The binder covers a histidine-rich helical face of its target, a DinB superfamily protein from Planococcaceae, along with neighbouring strands and loops that mix nonpolar and charged side chains. It is a 69-residue minibinder that meets this surface mainly through four strands.

Target sequence: MEKMQLIDGLNDYEVFLASLNTSVRTEAEANTPIAEGKWSIAQIIMHLAEWDRFMREERLPQMEQGGEVERLPDVDAFNEAAVKPVASMKFQEVLAHAQKQRALLVREIEGMSDARWHSRFRIGQREMDPAAYFAGILEHDAHHRQQIEDFLA

Starting binder: GFTEAQLVERAQEELRRVDPGARRSRAVRYARDEDDYYVILLDSEVGIWMLFVFVDGDEVEAVPVLLEM

The two are predicted to dock like this:
């Protein structure tokens, strides 16, 4: 997948976030769990925003030739910290934060050289490059978008 | 080569290894890259896992990279 195609995919999610300003009509709707034991729309959006920030601040610096991207060793702690602030935020604040974090991530990727974009870093016992990694992130975006759309339908 | 069902099963096996509370799961997303590299999302009792699944001849490695509730 070309870098410009991938950036278009990352930006498509930001367009979707903007649409939620009108399609999520109340704070109650934003904060209702989408199913028993699952997150609300606000929590899902905040989770993805904090994931975007973590990728920009922590993982991208590790994605260099011969670098190593560590597994997140305590994902429960990460997710708890990511969604905890939602309880004290209006939904518009959650959306604004998410749009900002996505825009910052896209800007960082746009600034990467082609050589860096195709550098081989280690993840687990395998190697991959940032292009392949972020193609996977697009599948994650698509899943959460579908979850939210199904809930609002 | 490996079928989608075989790769999903390998991802599910790895998920049970890293989080024994995830006894049952189903694939909610499956995507193949150009090489023998796959992205699989599993919906389980403990949340949704994203795994990268690598295929190299007869070897398969599933690498969990993200969990959410």
């Amino acid at each position: 997948m070309e870098k410009m195609q991938l950036i278009d995919g990352l930006n498509d999610y930001e367009v979707f976030l903007a649409s939620l300003n009108t399609s999520v009509r109340t704070e109650a709707e934003a904060n209702t769990p989408i199913a028993e034991g699952k997150w609300s729309i606000a929590q899902i959006i905040m989770h993805l925003a904090e994931w975007d920030r973590f990728m920009r601040e922590e993982r991208l610096p590790q994605m260099e030739q011969g670098g190593e991207v560590e597994r997140l060793p305590d994902v429960d702690a990460f997710n708890e910290a990511a969604v905890k602030p939602v309880a004290s935020m209006k939904f518009q604040e959650v959306l604004a934060h998410a749009q900002k974090q996505r825009a910052l991530l896209v800007r960082e990727i746009e600034g990467m050289s082609d050589a860096r974009w195709h550098s081989r870093f280690r993840i687990g016992q395998r190697e991959m490059d940032p292009a392949a990694y972020f193609a996977g992130i697009l599948e994650h975006d698509a899943h959460h978008r579908q979850q939210i759309e199904d809930f609002l339908a | 080569g490996f079928t989608e069902a075989q790769l999903v099963e390998r991802a599910q096996e790895e998920l049970r290894r890293v989080d024994p509370g995830a006894r049952r799961s189903r694939a909610v997303r499956y995507a193949r890259d150009e090489d023998d590299y796959y992205v699989i999302l599993l919906d389980s009792e403990v949340g949704i896992w994203m795994l990268f699944v690598f295929v190299d001849g007869d070897e398969v490695e599933a690498v969990p990279v993200l969990l959410e509730m």

All structures and binding effects here are computed predictions, with nothing measured in a laboratory. Each trial makes substitutions in the incumbent, the best binder so far, which stays in place unless a variant outranks it.

Trial 1. What does E14K/F54I/E61K do to the strength of the complex?

Result: A large predicted weakening. Binder F54 had rested on target R126 and M128, binder E61 had paired with that arginine, and binder E14 had grazed target R71. The variant cannot be placed reliably, and no single substitution can be blamed.

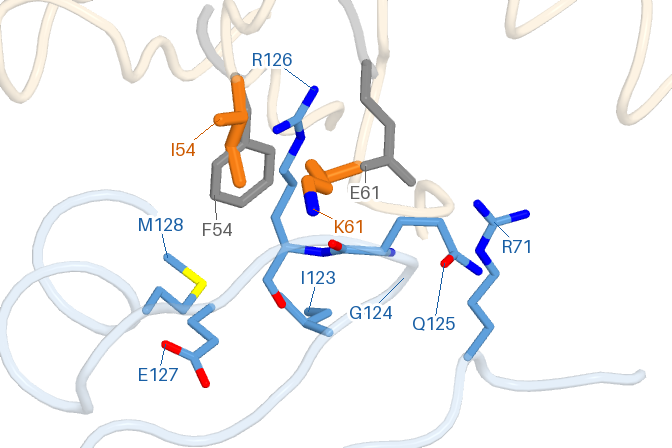
F54I/E61K overlaid on the earlier pose near target R126 and M128, with old side chains gray, new ones orange and target residues blue. Here and below, any dashes link polar atoms that lie close in one sampled model; the text goes by what most predictions agree on, which may be fewer bonds.

Trial 2. Does E61L improve or worsen binding?

Result: It greatly worsens predicted binding, leaving no dependable pose. Leucine cannot reproduce the glutamate's salt bridge to target R126 or its hydrogen bond to the backbone of target Q125, which suggests those polar links matter.

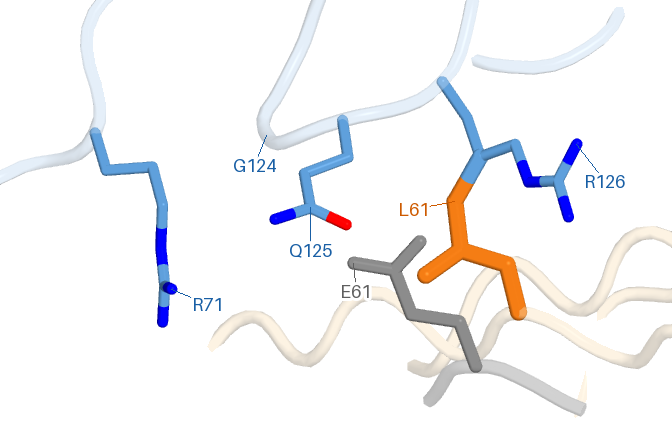
E61L beside target Q125 and R126.

Trial 3. Any binding benefit from L41K?

Result: None; it is a major predicted liability. The leucine lay against target H140 and H143, and with lysine the binder's placement becomes uncertain. A charge is probably hard to accommodate against those rings.

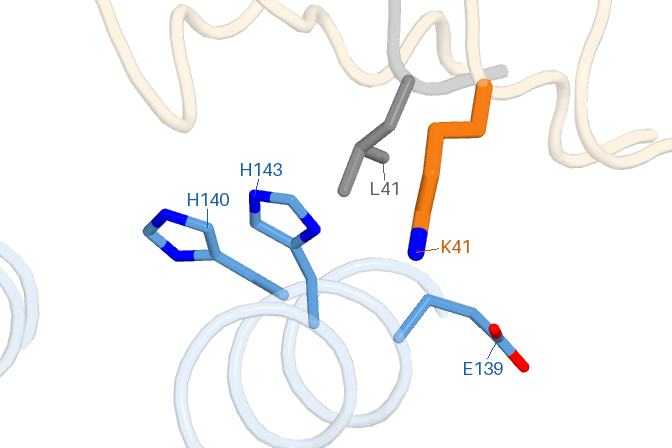
L41K with target E139, H140 and H143.

Trial 4. How does V28S/A31H/F52S affect the strength of the complex?

Result: It weakens the modelled complex severely, and no clear pose emerges. Binder V28 and A31 had touched target H143 and E139 respectively, while binder F52 nestled among target I123, M128, Y133 and G136. Losing that ring is a plausible but unisolated cause.

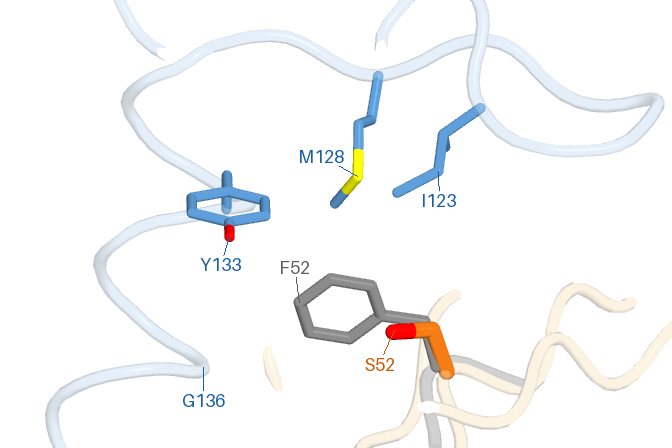
F52S overlaid on the earlier pose, among target I123, M128, Y133 and G136.

Trial 5. Is binding better or worse with L67K?

Result: Far better in the prediction, making this the incumbent. Lysine keeps the leucine's contact with target V75 and backbone hydrogen bond to target N79, and adds a salt bridge to target D76. Its hydrocarbon stem and charged tip seem to suit this mixed patch.

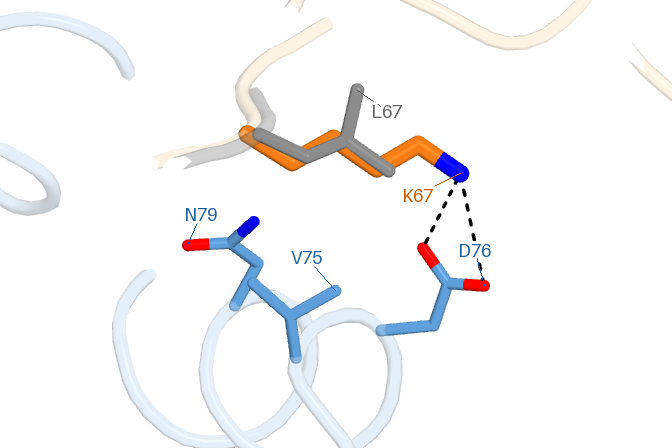
L67K with target V75, D76 and N79.

Trial 6. Any gain from L41S/F54Q/D56Q?

Result: None; predicted binding falls steeply, with no trustworthy pose. Binder L41 had covered target H143, binder F54 had covered target I123, R126 and M128, and binder D56 had paired with the arginine. Lost packing and lost charge could both contribute.

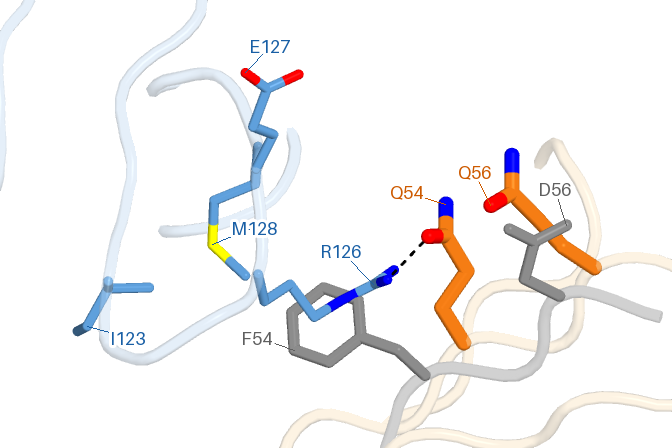
F54Q/D56Q near target I123, R126 and M128.

Trial 7. What does F52I/L66F/K67L do to the complex?

Result: It is predicted to weaken it greatly, and the pose is unresolved. The substitutions remove the charge facing target D76, the ring against target Y133 and the leucine on target W51 and H140. Their effects cannot be separated.

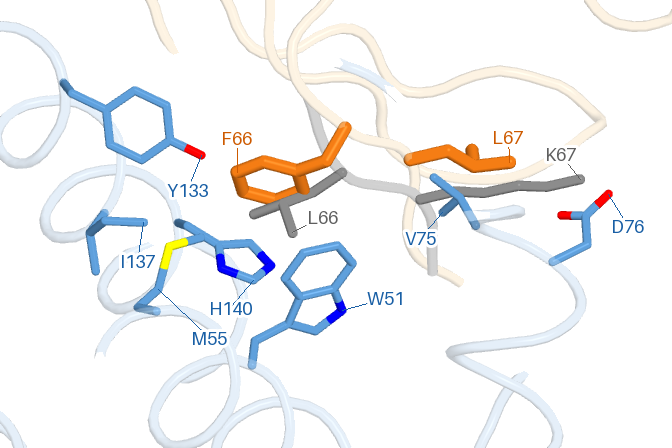
L66F/K67L near target W51, V75, D76 and H140.

Trial 8. Does D35H/F54R/E59D help or hurt binding?

Result: It hurts predicted binding badly, leaving no reliable placement. Binder D35 had no stable contact, but binder F54 and E59 both engaged target R126. An arginine might repel that residue, and a shorter acid might not reach it.

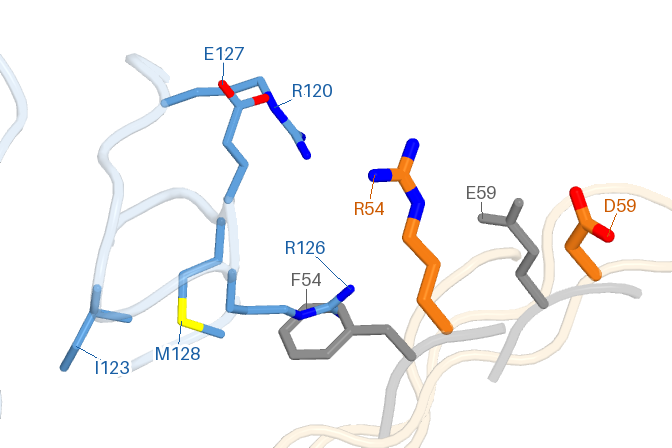
F54R/E59D near target I123, R126 and M128.

Trial 9. Any binding benefit from L41Y?

Result: No, a large computed penalty. Tyrosine retains the leucine's contact with target H143 and also touches target H140, hydrogen bonding to its backbone. Elsewhere, binder R29 loses packing on target E139, and binder E59 its salt bridge to target R126. The local contacts don't explain the drop; perhaps the extra bulk shifts the sheet.

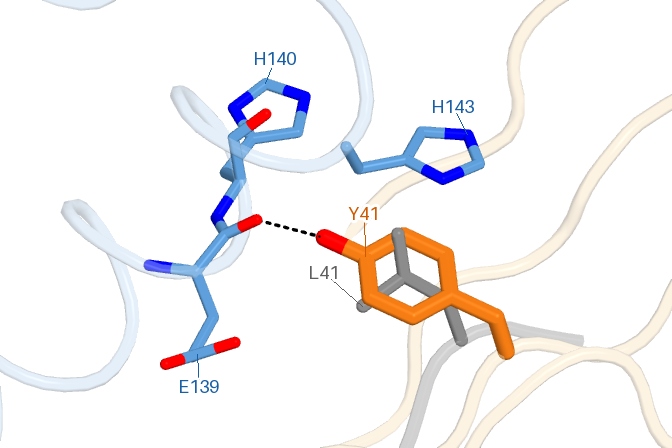
L41Y against target H140 and H143.

Trial 10. What does D33L do to the strength of the complex?

Result: A large predicted strengthening, and the substitution is carried forward. Aspartate only brushed target A135, whereas leucine settles against target A135 and E139. The gain likely reflects added packing and the removal of an acid near another acid.

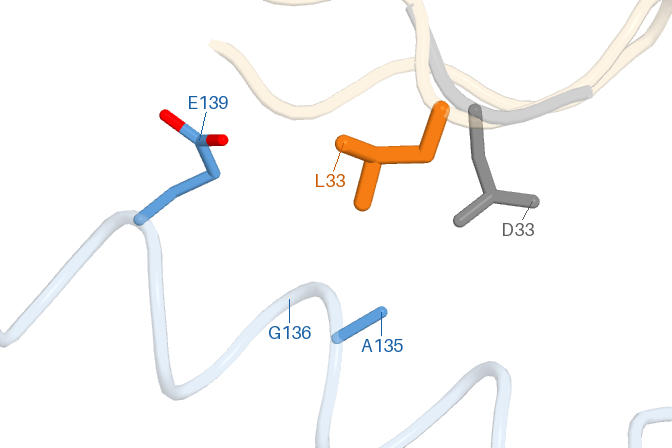
D33L with target A135, G136 and E139.

Trial 11. Does L33K/E61N/M69Y improve or worsen binding?

Result: It worsens predicted binding. Binder K33 adds a salt bridge to target E139, and binder Y69 a hydrogen bond to target D76. However, asparagine at 61 gives up the glutamate's hold on target G124, Q125 and R126, which may outweigh both additions.

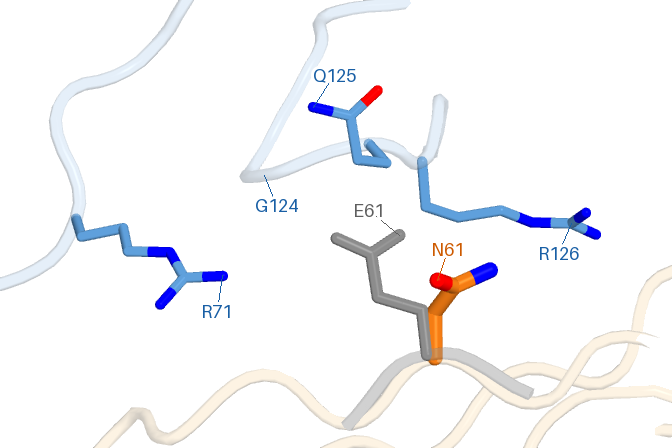
E61N near target G124, Q125 and R126.

Trial 12. Is anything gained from I48Q/V63W/E68Q?

Result: Yes, a predicted benefit, and all three enter the incumbent. Binder Q48 hydrogen bonds to target H143, which isoleucine only skimmed. Binder W63 extends the valine's contact with target I123 to target V69, E70 and R71. Binder Q68 trades hydrogen bonds to target H140 and H143 for one to target Q147. The credit belongs to the set.

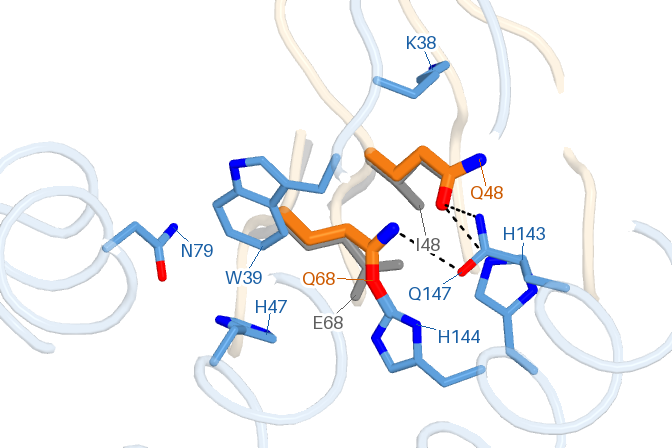
I48Q/E68Q among target W39, H47, H143, H144 and Q147.

Trial 13. How does R29G/D36E/M69I change the strength of the complex?

Result: It weakens the modelled complex. Glycine loses the arginine's salt bridge, hydrogen bond and packing with target E139, and binder E36 drops the aspartate's links to target R126. Binder I69 holds target W39 as methionine did, so the other two look more responsible.

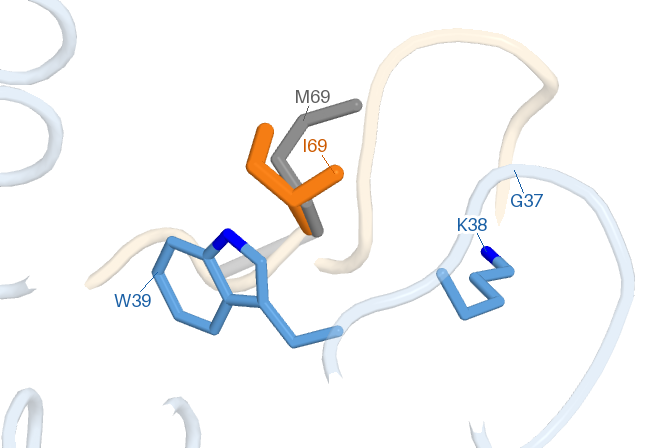
M69I beside target G37, K38 and W39.

Trial 14. Is binding better or worse with F54D?

Result: Far worse by prediction, with no convincing pose. The ring had spanned target I123, R126 and M128. Although aspartate could in principle pair with the arginine, this spot apparently needs broad nonpolar contact.

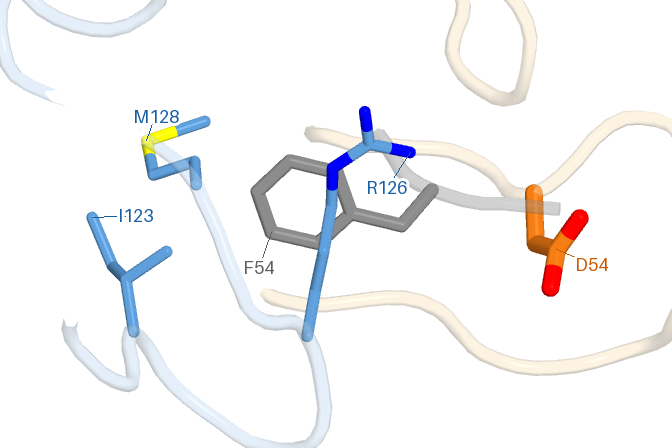
F54D overlaid on the earlier pose, with target I123, R126 and M128.

Trial 15. Any binding benefit from Y37L/Q48I/Q68S?

Result: Yes, predicted binding improves, and this becomes the incumbent. Binder L37 keeps the tyrosine's contact with target M128 but releases target A132. Binder I48 swaps a hydrogen bond to target H143 for packing. Binder S68 still hydrogen bonds to target H144, though no longer to Q147. These contacts don't readily explain the gain.

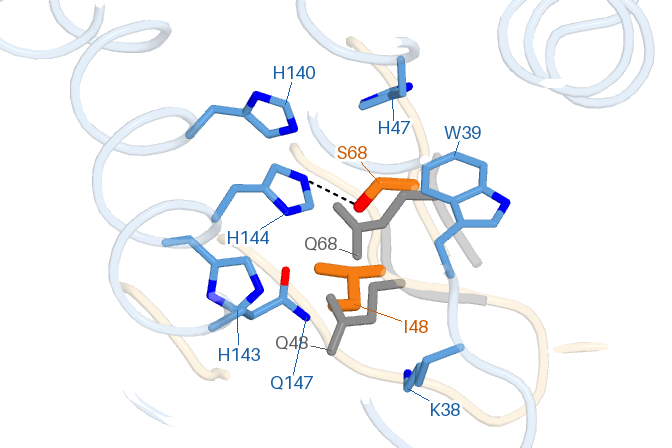
Q48I/Q68S among target W39, H47, H143 and H144.

Trial 16. What does E14P/V28R/L66Y do to the complex?

Result: It is expected to weaken it. Binder R28 loses most of the valine's contact with target H143, while binder Y66 adds target I137 to the leucine's partners. Proline may also disturb the binder's first helix, though no cause is isolated.

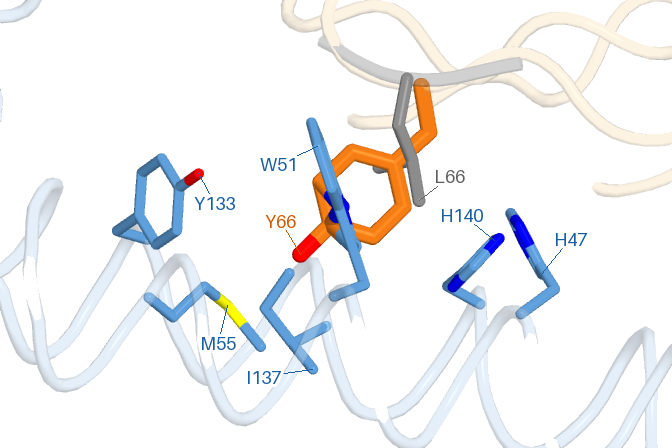
L66Y near target W51, I137 and H140.

Trial 17. Does W63Y improve or worsen binding?

Result: Neither; the prediction looks neutral, so tryptophan stays. Tyrosine keeps target R71 and I123 and loses V69 and E70, perhaps compensating by touching target G124 and hydrogen bonding to the R71 backbone.

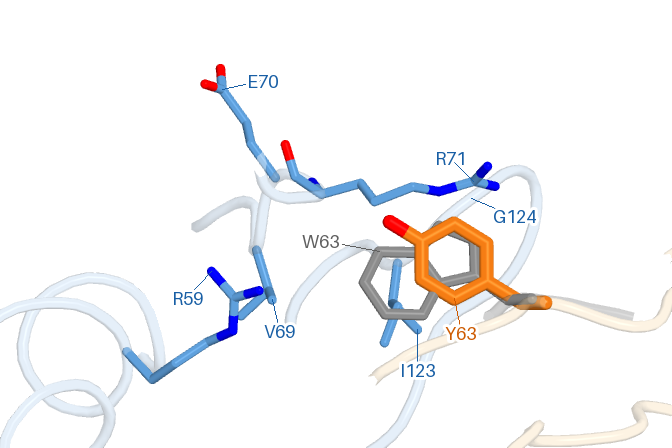
W63Y with target V69, E70, R71 and I123.

Trial 18. Any gain from M50F?

Result: No notable predicted benefit or harm, and methionine remains. Both side chains lie against target G136, I137 and H140, suggesting that either supplies enough nonpolar surface.

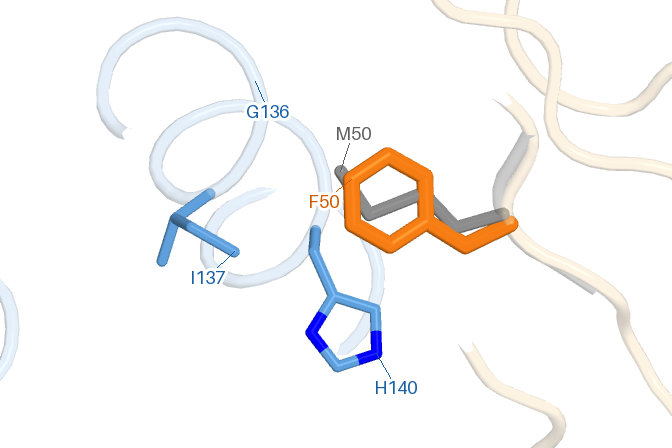
M50F against target G136, I137 and H140.

Trial 19. What does E34K do to the strength of the complex?

Result: Nothing notable in the prediction, so the incumbent stands. Lysine turns a like-charge encounter with target D129 into a salt bridge but sits near positive target R120, and the effects may cancel.

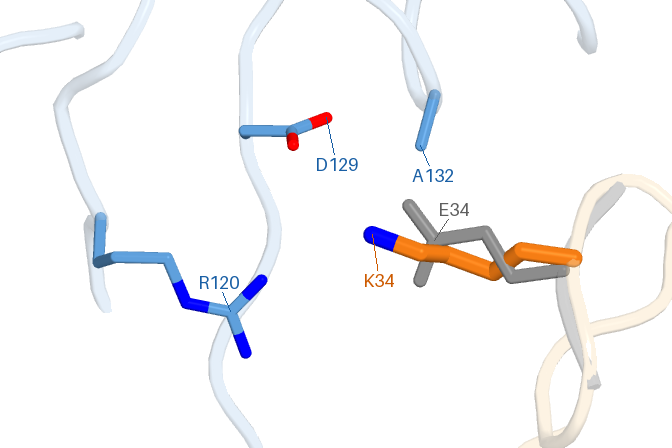
E34K near target R120, D129 and A132.

The best design overall comes from trial 15 and is predicted to bind far better than the start. It carries D33L/Y37L/V63W/L67K/E68S, with position 48 back at isoleucine.

Final binder: GFTEAQLVERAQEELRRVDPGARRSRAVRYARLEDDLYVILLDSEVGIWMLFVFVDGDEVEAWPVLKSM

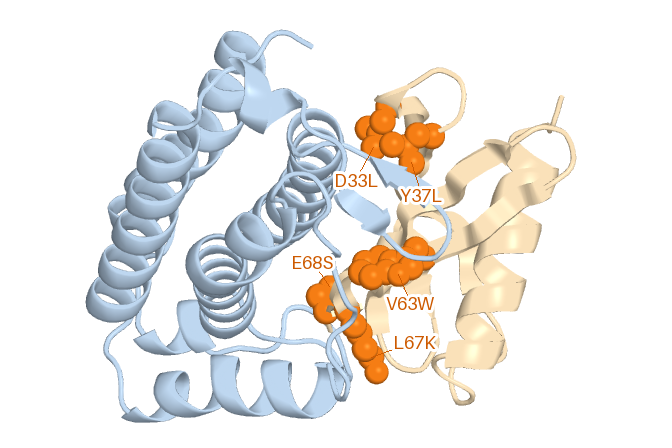
The whole final complex, with the target pale blue, the binder pale orange and side chains that differ from the start as orange spheres.

So what does this target want? The predictions favor a nonpolar sheet face edged with well-placed charges. Single substitutions support leucine at binder 41 against target H140 and H143, phenylalanine at 54 over target I123, R126 and M128, and leucine at 33 beside target A135. They also support glutamate at binder 61 for target Q125 and R126, and lysine at 67 for target V75 and D76.

Evidence is less direct for binder F52, R29, an aromatic at 63 and a neutral hydrogen-bonding residue at 68, because it comes from combined substitutions. There is some latitude: binder 63 accepts tryptophan or tyrosine, 50 methionine or phenylalanine, and 34 glutamate or lysine.

The predictions argue against lysine or tyrosine at binder 41, aspartate at 33, giving up the ring at 54 and removing the acid at 61. A new hydrogen bond or salt bridge is no assurance of better predicted binding when established contacts are lost along the way.